Fitting a minibinder to muconolactone delta-isomerase

A protein surface that mixes hydrocarbon with charge asks two things of a binder: cover the nonpolar side chains, and leave the polar groups with partners or with access to water. The site considered here, on muconolactone delta-isomerase from Actinoplanes, is such a surface. Leucine, valine and proline lie among arginines and aspartates, along a largely helical stretch next to a strand.

The target sequence is: MYFHVTAALADPASMRTVDAAGPSWRELQDERVIINAWRRADGQAFYLIVEAGDDGEAQRSMSRLPWVLDGRVTLSMVAVDPI

The starting binder, 94 residues long, is: SVTFSARAGFKDDEYMEFIHDHALSALKSGKEEDIETYYRILKKQAEAIGEIAKKSPKLKKEFYKNLTSVFEEMRKNGNDVDKLEKLLEEIMSQ

Computed backbone of the complex, before any changes:
Amino acid sequence: MYFHVTAALADPASMRTVDAAGPSWRELQDERVIINAWRRADGQAFYLIVEAGDDGEAQRSMSRLPWVLDGRVTLSMVAVDPI
Amino acid sequence: SVTFSARAGFKDDEYMEFIHDHALSALKSGKEEDIETYYRILKKQAEAIGEIAKKSPKLKKEFYKNLTSVFEEMRKNGNDVDKLEKLLEEIMSQ
Repeated sequence: MYFHVTAALADPASMRTVDAAGPSWRELQDERVIINAWRRADGQAFYLIVEAGDDGEAQRSMSRLPWVLDGRVTLSMVAVDPI
Repeated sequence: SVTFSARAGFKDDEYMEFIHDHALSALKSGKEEDIETYYRILKKQAEAIGEIAKKSPKLKKEFYKNLTSVFEEMRKNGNDVDKLEKLLEEIMSQ
């Protein structure tokens, strides 16, 4: 299954940046869990396409990112199909 | 749509293992910023960890042993882990 994931900064006023080049991000890319990703032009969010068997697997995969577990971002996801 | 919950994706033992694995990653990095990030992780996840620790003495003991071991190694590397140790004691005392 594919999921559209929004990872938005929990505090829009924060100067912190999310590190998309970290080891956990690269592992998820290499495993083809993160299929594609975009940084929103205002720098306040990432949009991801994630492949997982179900919602629980998608959530477990995203929890490998430290900035997800420390609450720097709010994640939401919705199942999507390719056209 | 589903709002993300880090806890909801795991069985209790898997969740405690993932929280421990983030401590190992911070130790391997050795960077002060990554250790500070782990403090924020532990703080954010404290309620969920405490709930598991209350209902499973086995997972409580394993998690405490594993984290105190990691913090000892961080201290040997010259990092100040006093905040991490204090937070862990607070979580385990619930």

All structures and effects on binding described here come from computational prediction, not from laboratory measurement. Each variant is made from the best design so far, called the template, and is compared with it. Substitutions are always in the binder.

The first substitution is G9H, at a loop glycine whose backbone hydrogen-bonds to target R60. It is predicted to strengthen binding, and H9 enters the template. The histidine keeps the backbone bond, lies against target G56 and Q59, and hydrogen-bonds to Q59. Farther away, binder T37 gains contact with target P66 and a hydrogen bond to R72. The ring probably helps by filling vacant space with a group suited to polar surroundings.

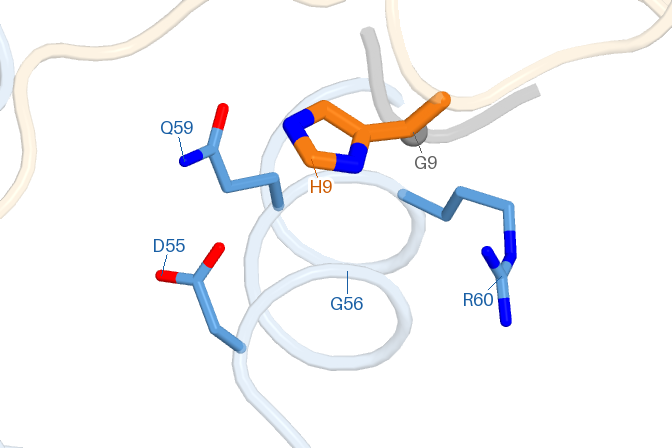
G9H is shown near target D55, G56, Q59 and R60, with the old side chain gray, the new one orange and target residues blue. Each close-up shows one of several predicted models, with close polar atoms joined by dashes; the text counts only contacts that most of the models share.

In the same loop, A6R replaces an alanine that only grazes target S63 and L69. The change is computed to be strongly unfavorable and is dropped. The binder no longer has a reliable placement on the target, perhaps because there is too little room for arginine.

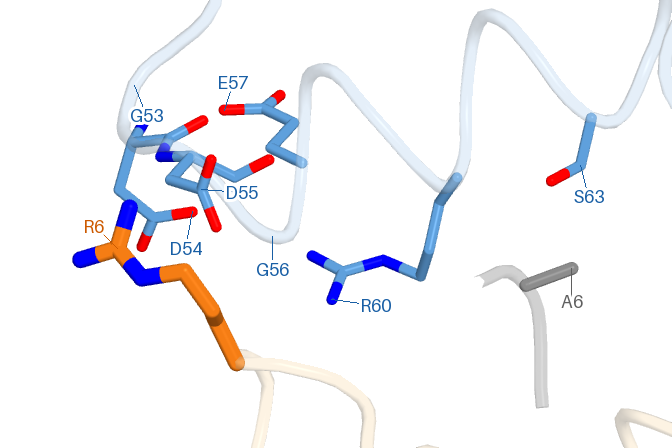
A6R is laid onto the template's pose, near target D55, E57, R60 and S63.

H22Y alters a histidine in helix 1 that hydrogen-bonds to the backbone of target S63 and rests against R64, P66 and L69. Tyrosine is expected to reduce affinity sharply, so H22 stays. No dependable complex emerges. A plausible reason is that the longer side chain cannot put its hydroxyl where histidine puts a ring nitrogen.

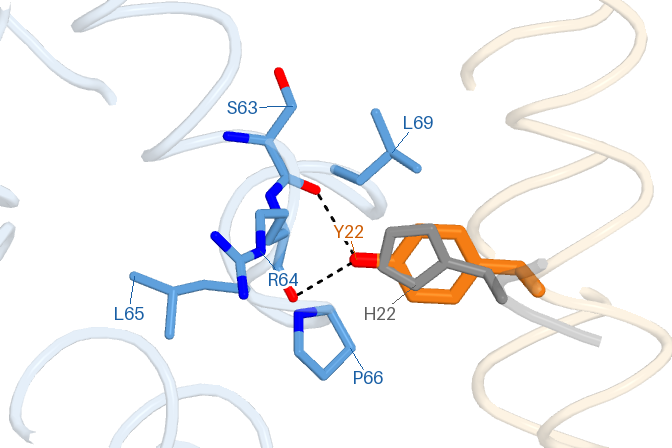
H22Y is shown with target S63, R64, P66 and L69.

Binder T3, a loop residue in faint contact with target Q59 and L75, becomes asparagine in T3N. Predicted binding is about the same, and the template stands. N3 brushes target L75 and S76. Elsewhere, binder V2 loses contact with target D55, binder T37 with target P66, and binder S5 loses its backbone bond to target Q59, suggesting that these interactions count for little.

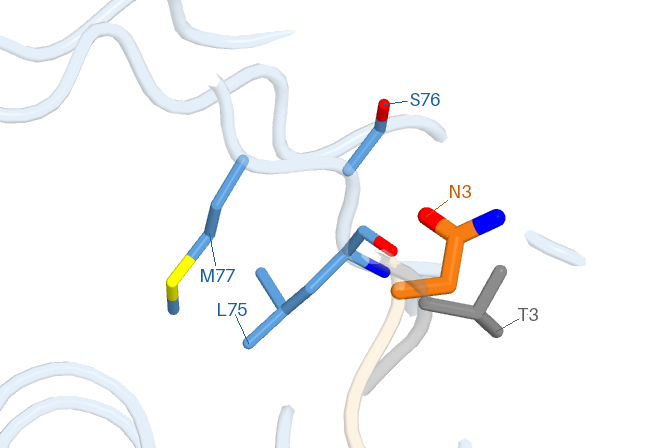
T3N appears beside target L75, S76 and M77.

Q45L changes a glutamine in helix 2 that hydrogen-bonds to the backbone of target L69. This is predicted to weaken binding greatly, and Q45 is retained. The variant's position on the target is uncertain. Leucine's side chain cannot form hydrogen bonds, so it may leave that backbone group covered but without a partner.

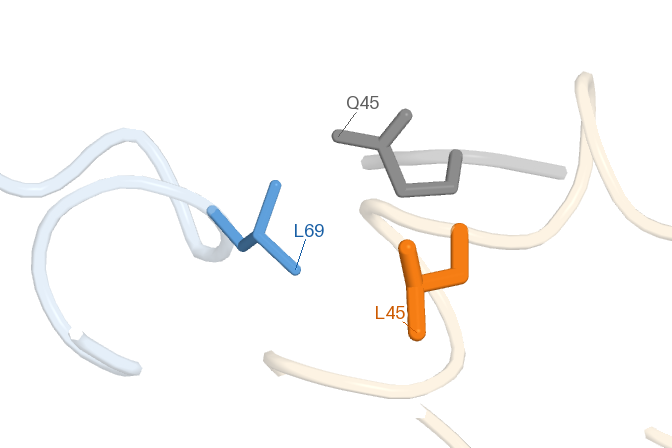
Q45L is overlaid on the template's pose next to target L69.

In helix 1, F18H replaces a phenylalanine lying against target S63, R64 and L69. The computed effect is highly unfavorable, and the variant is set aside. Its binding geometry is unresolved. Histidine keeps a flat ring but is much more polar, which probably makes it a poor neighbor for target L69.

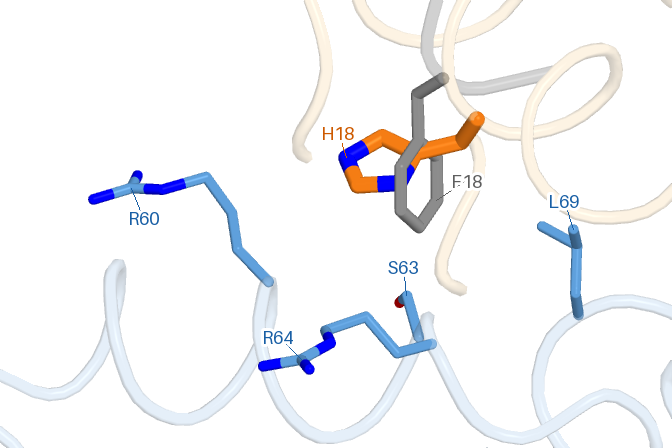
F18H is drawn with target R60, S63, R64 and L69.

F10T puts threonine in place of a loop phenylalanine that leans on target R60. Affinity is expected to fall steeply, so the template keeps F10. The prediction settles on no clear arrangement. An aromatic ring offers arginine a broad face to lie along, which a short, branched threonine presumably cannot supply.

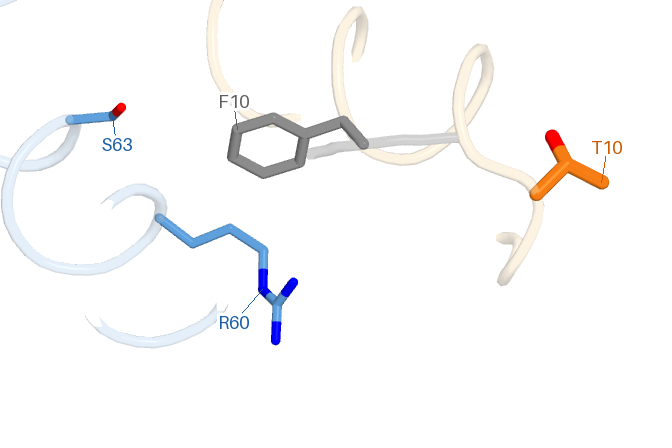
F10T is superimposed on the template's pose by target R60 and S63.

H22L returns to the histidine that bonds to the backbone of target S63 amid R64, P66 and L69. Leucine is predicted to weaken binding severely and is not adopted. With no trustworthy complex to inspect, the inference is that nonpolar contact alone cannot replace the shape and hydrogen bond of histidine.

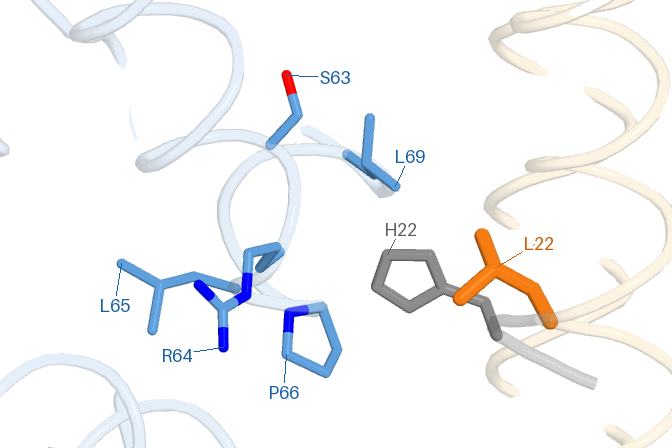
H22L is displayed among target S63, R64, P66 and L69.

H9L exchanges the loop histidine, which touches target G56, hydrogen-bonds to Q59 and uses its backbone to bond to R60. This is computed to be very unfavorable, and H9 remains. The binder cannot be placed with any certainty. Bulk alone seems not to explain the earlier gain over glycine, so the ring's polarity or flatness probably matters.

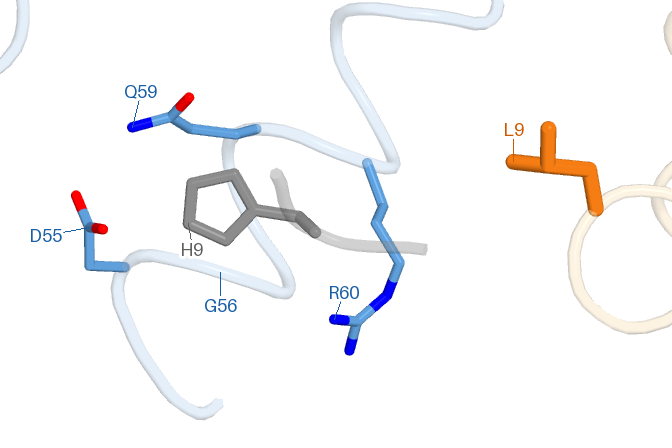
H9L is laid onto the template's pose near target G56, Q59 and R60.

Near the binder's N terminus, V2H replaces a valine that touches target D55 and pairs backbone to backbone with M77. Expected affinity is essentially unchanged, and the template is kept. H2 stays against target D55 and hydrogen-bonds to it, but the backbone bond to M77 disappears. The gain and the loss may cancel.

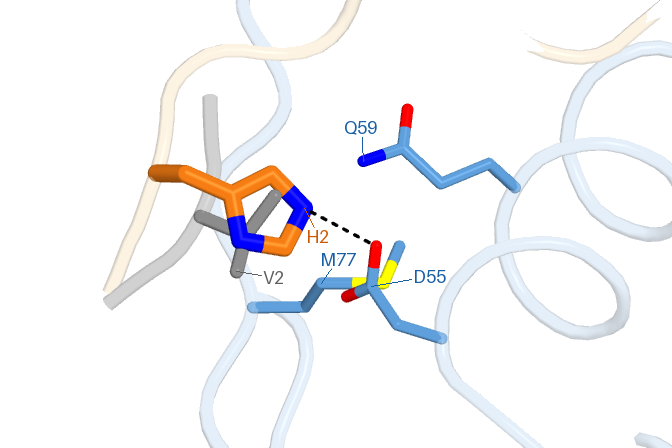
V2H is shown alongside target D55, Q59 and M77.

F18D brings a negative charge to the position where phenylalanine meets target S63, R64 and L69. It is predicted to weaken binding by a wide margin and is discarded. No well-defined complex results. Although target arginines are nearby, any attraction to them apparently fails to repay the loss of nonpolar cover for L69.

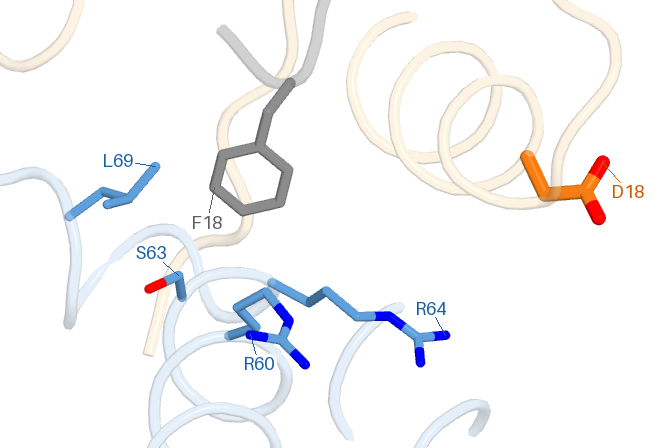
F18D is overlaid on the template's pose with target R60, S63, R64 and L69.

With H22W, a larger ring system replaces the histidine that contacts target R64, P66 and L69 and bonds to the S63 backbone. A large reduction in affinity is expected, leaving the template as it is. The modelled placement is unreliable. Tryptophan has a ring NH, but its bulk probably keeps that donor from sitting in the same spot.

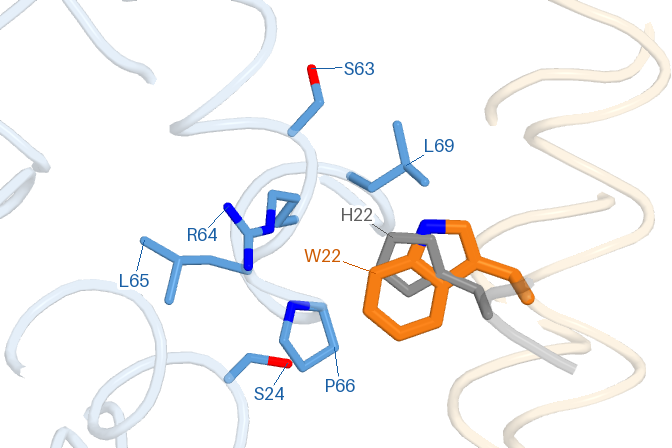
H22W is pictured with target S24, S63, R64, P66 and L69.

I41Y acts on helix 2, where isoleucine nestles against target P66, L69 and D70. Tyrosine is computed to be strongly unfavorable, so I41 stays. The variant finds no convincing position on the target, possibly because a long, rigid ring with a polar tip cannot fit where the compact hydrocarbon does.

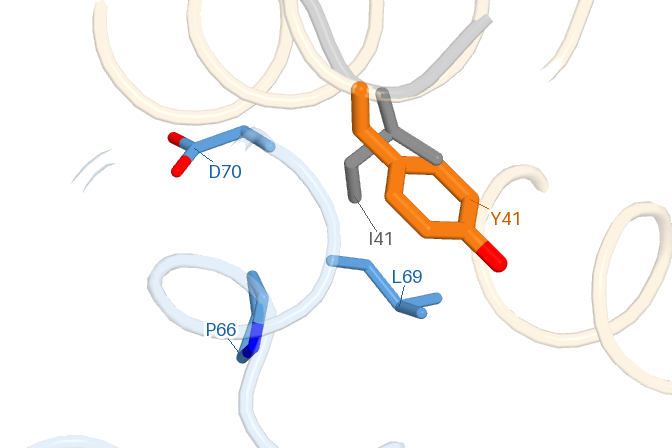
I41Y is superimposed on the template's pose beside target P66, L69 and D70.

H22A trims to a methyl group the side chain that bonds to the backbone of target S63 and touches R64, P66 and L69. Binding is predicted to be far weaker, and the variant is rejected. Again the complex is poorly defined. Since alanine is unlikely to crowd anything, the result suggests that the histidine's own interactions are needed.

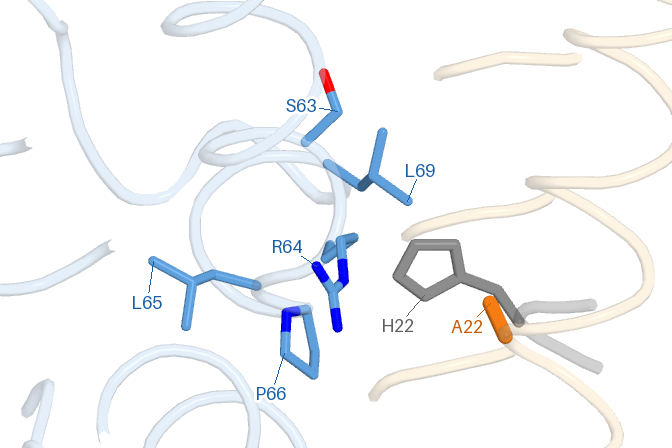
H22A is seen with target S63, R64, P66 and L69.

V2N places a small amide where valine contacts target D55 and shares a backbone hydrogen bond with M77. The substitution is expected to enhance affinity, and N2 joins H9 in the template. Asparagine preserves those interactions and adds a hydrogen bond to target D55. The comparison with histidine suggests that the benefit lies in reaching the aspartate without giving up the backbone pairing.

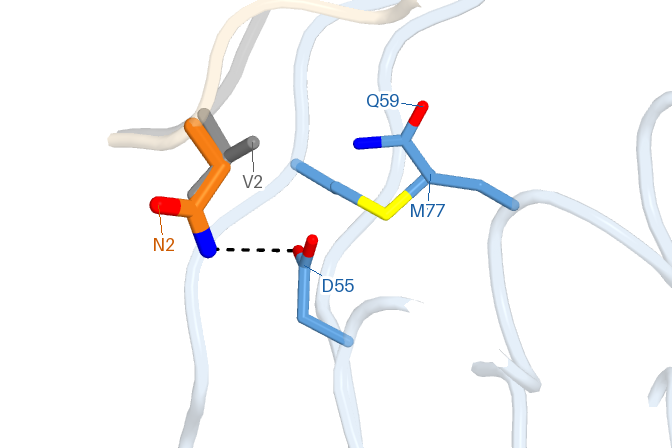
V2N is drawn next to target D55, Q59 and M77.

F18L swaps the aromatic ring against target S63, R64 and L69 for a branched aliphatic side chain. This is predicted to strengthen binding greatly, and the variant becomes the template. L18 touches target S63 and L69 but no longer R64, and binder T3, S5 and H9 lose hydrogen bonds to target Q59. These contacts do not explain the gain. Leucine may fit more easily while keeping the nonpolar character that histidine and aspartate lack.

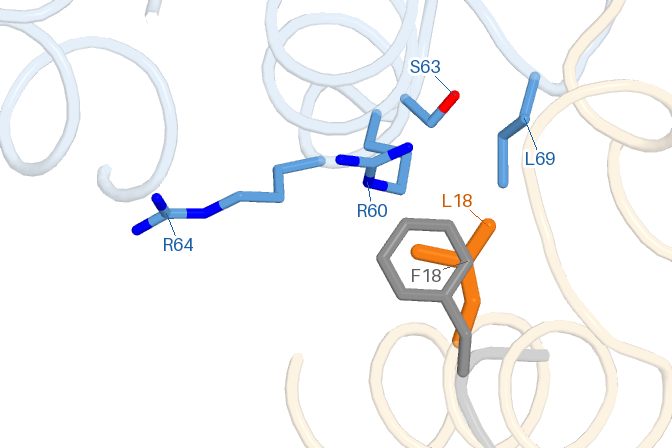
F18L is shown among target R60, S63, R64 and L69.

E62K reverses a charge in helix 3, at a residue with no persistent contact with the target. The computed effect is neutral, and E62 is kept. Lysine makes no lasting contact either, which probably explains the indifference.

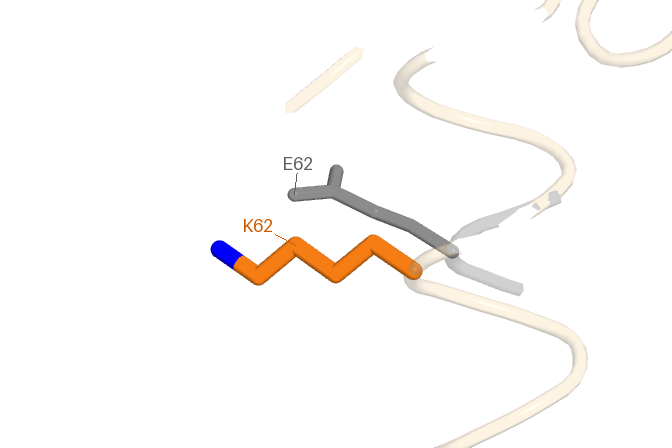
E62K is shown with no target residue near enough to draw.

A46S adds a hydroxyl to a helix 2 alanine that does not steadily engage the target. Predicted binding hardly moves, so the substitution is not carried forward. Serine also stays out of the interface. Binder S5 regains its backbone bond to target Q59, with no evident benefit.

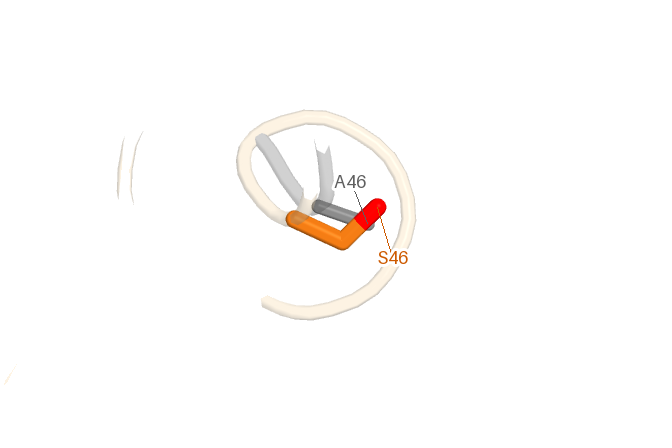
A46S appears without target residues, as none lies close enough.

S1Q lengthens the binder's first residue, which only skims target S76 and M77. No appreciable change in affinity is expected, and the template keeps S1. Glutamine touches the same residues just as lightly. Hydrogen bonds from binder S5 and H9 to target Q59 return, again suggesting that they are not decisive.

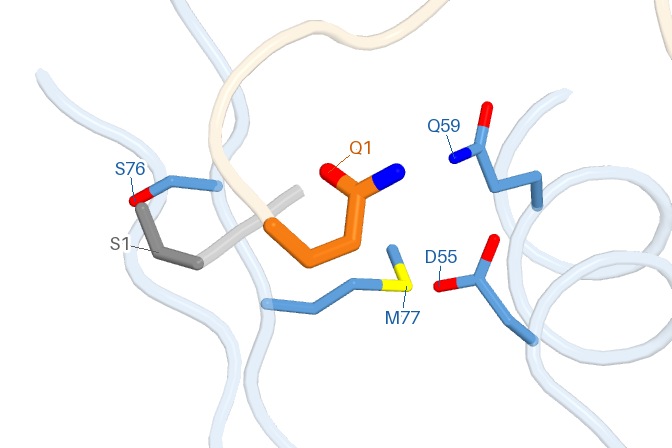
S1Q is displayed with target D55, Q59, S76 and M77.

The best design overall is V2N+G9H+F18L. It is predicted to bind far more strongly than the starting binder, and its interface is modelled with confidence. Its sequence is: SNTFSARAHFKDDEYMELIHDHALSALKSGKEEDIETYYRILKKQAEAIGEIAKKSPKLKKEFYKNLTSVFEEMRKNGNDVDKLEKLLEEIMSQ

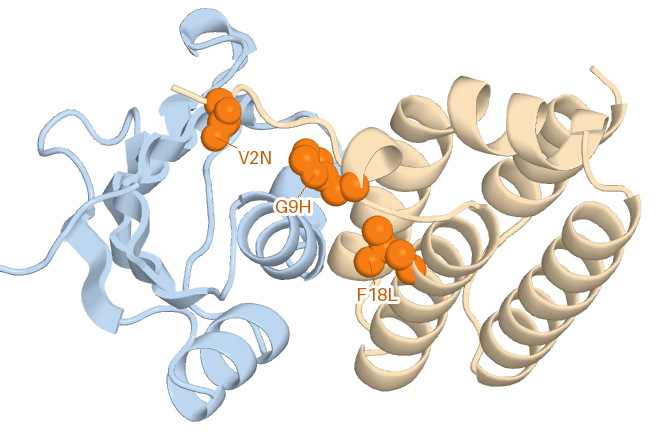
The whole final complex has the target in pale blue and the binder in pale orange, with the side chains of V2N+G9H+F18L as orange spheres.

Against this target, the predictions favor compact nonpolar side chains around target P66 and L69, flanked by hydrogen bonds to the target's backbone. Binder position 18 does best with leucine, less well with phenylalanine and poorly with histidine or aspartate, while position 41 prefers isoleucine to tyrosine. Binder H22 and Q45 bond to the backbone of target S63 and L69, respectively, and neither tolerates any replacement tried. Binder K44 lies against target D70 and G71, and binder R40 sits near the like charge of target R16, but both positions are untested.

In the binder's N-terminal loop, the predictions favor phenylalanine at 10 against target R60, histidine at 9 against target G56 and Q59, and asparagine at 2, although that residue is not among the final model's main contacts. Binder F4, never varied, covers target Q59, S63, V68 and L75. The substitutions tried at binder positions 1, 3, 46 and 62 make little computed difference. The changes to avoid are those that put a long side chain at 6, a bulky ring at 41, a small residue at 10, polarity at 18, or plain hydrocarbon at 9, 22 or 45.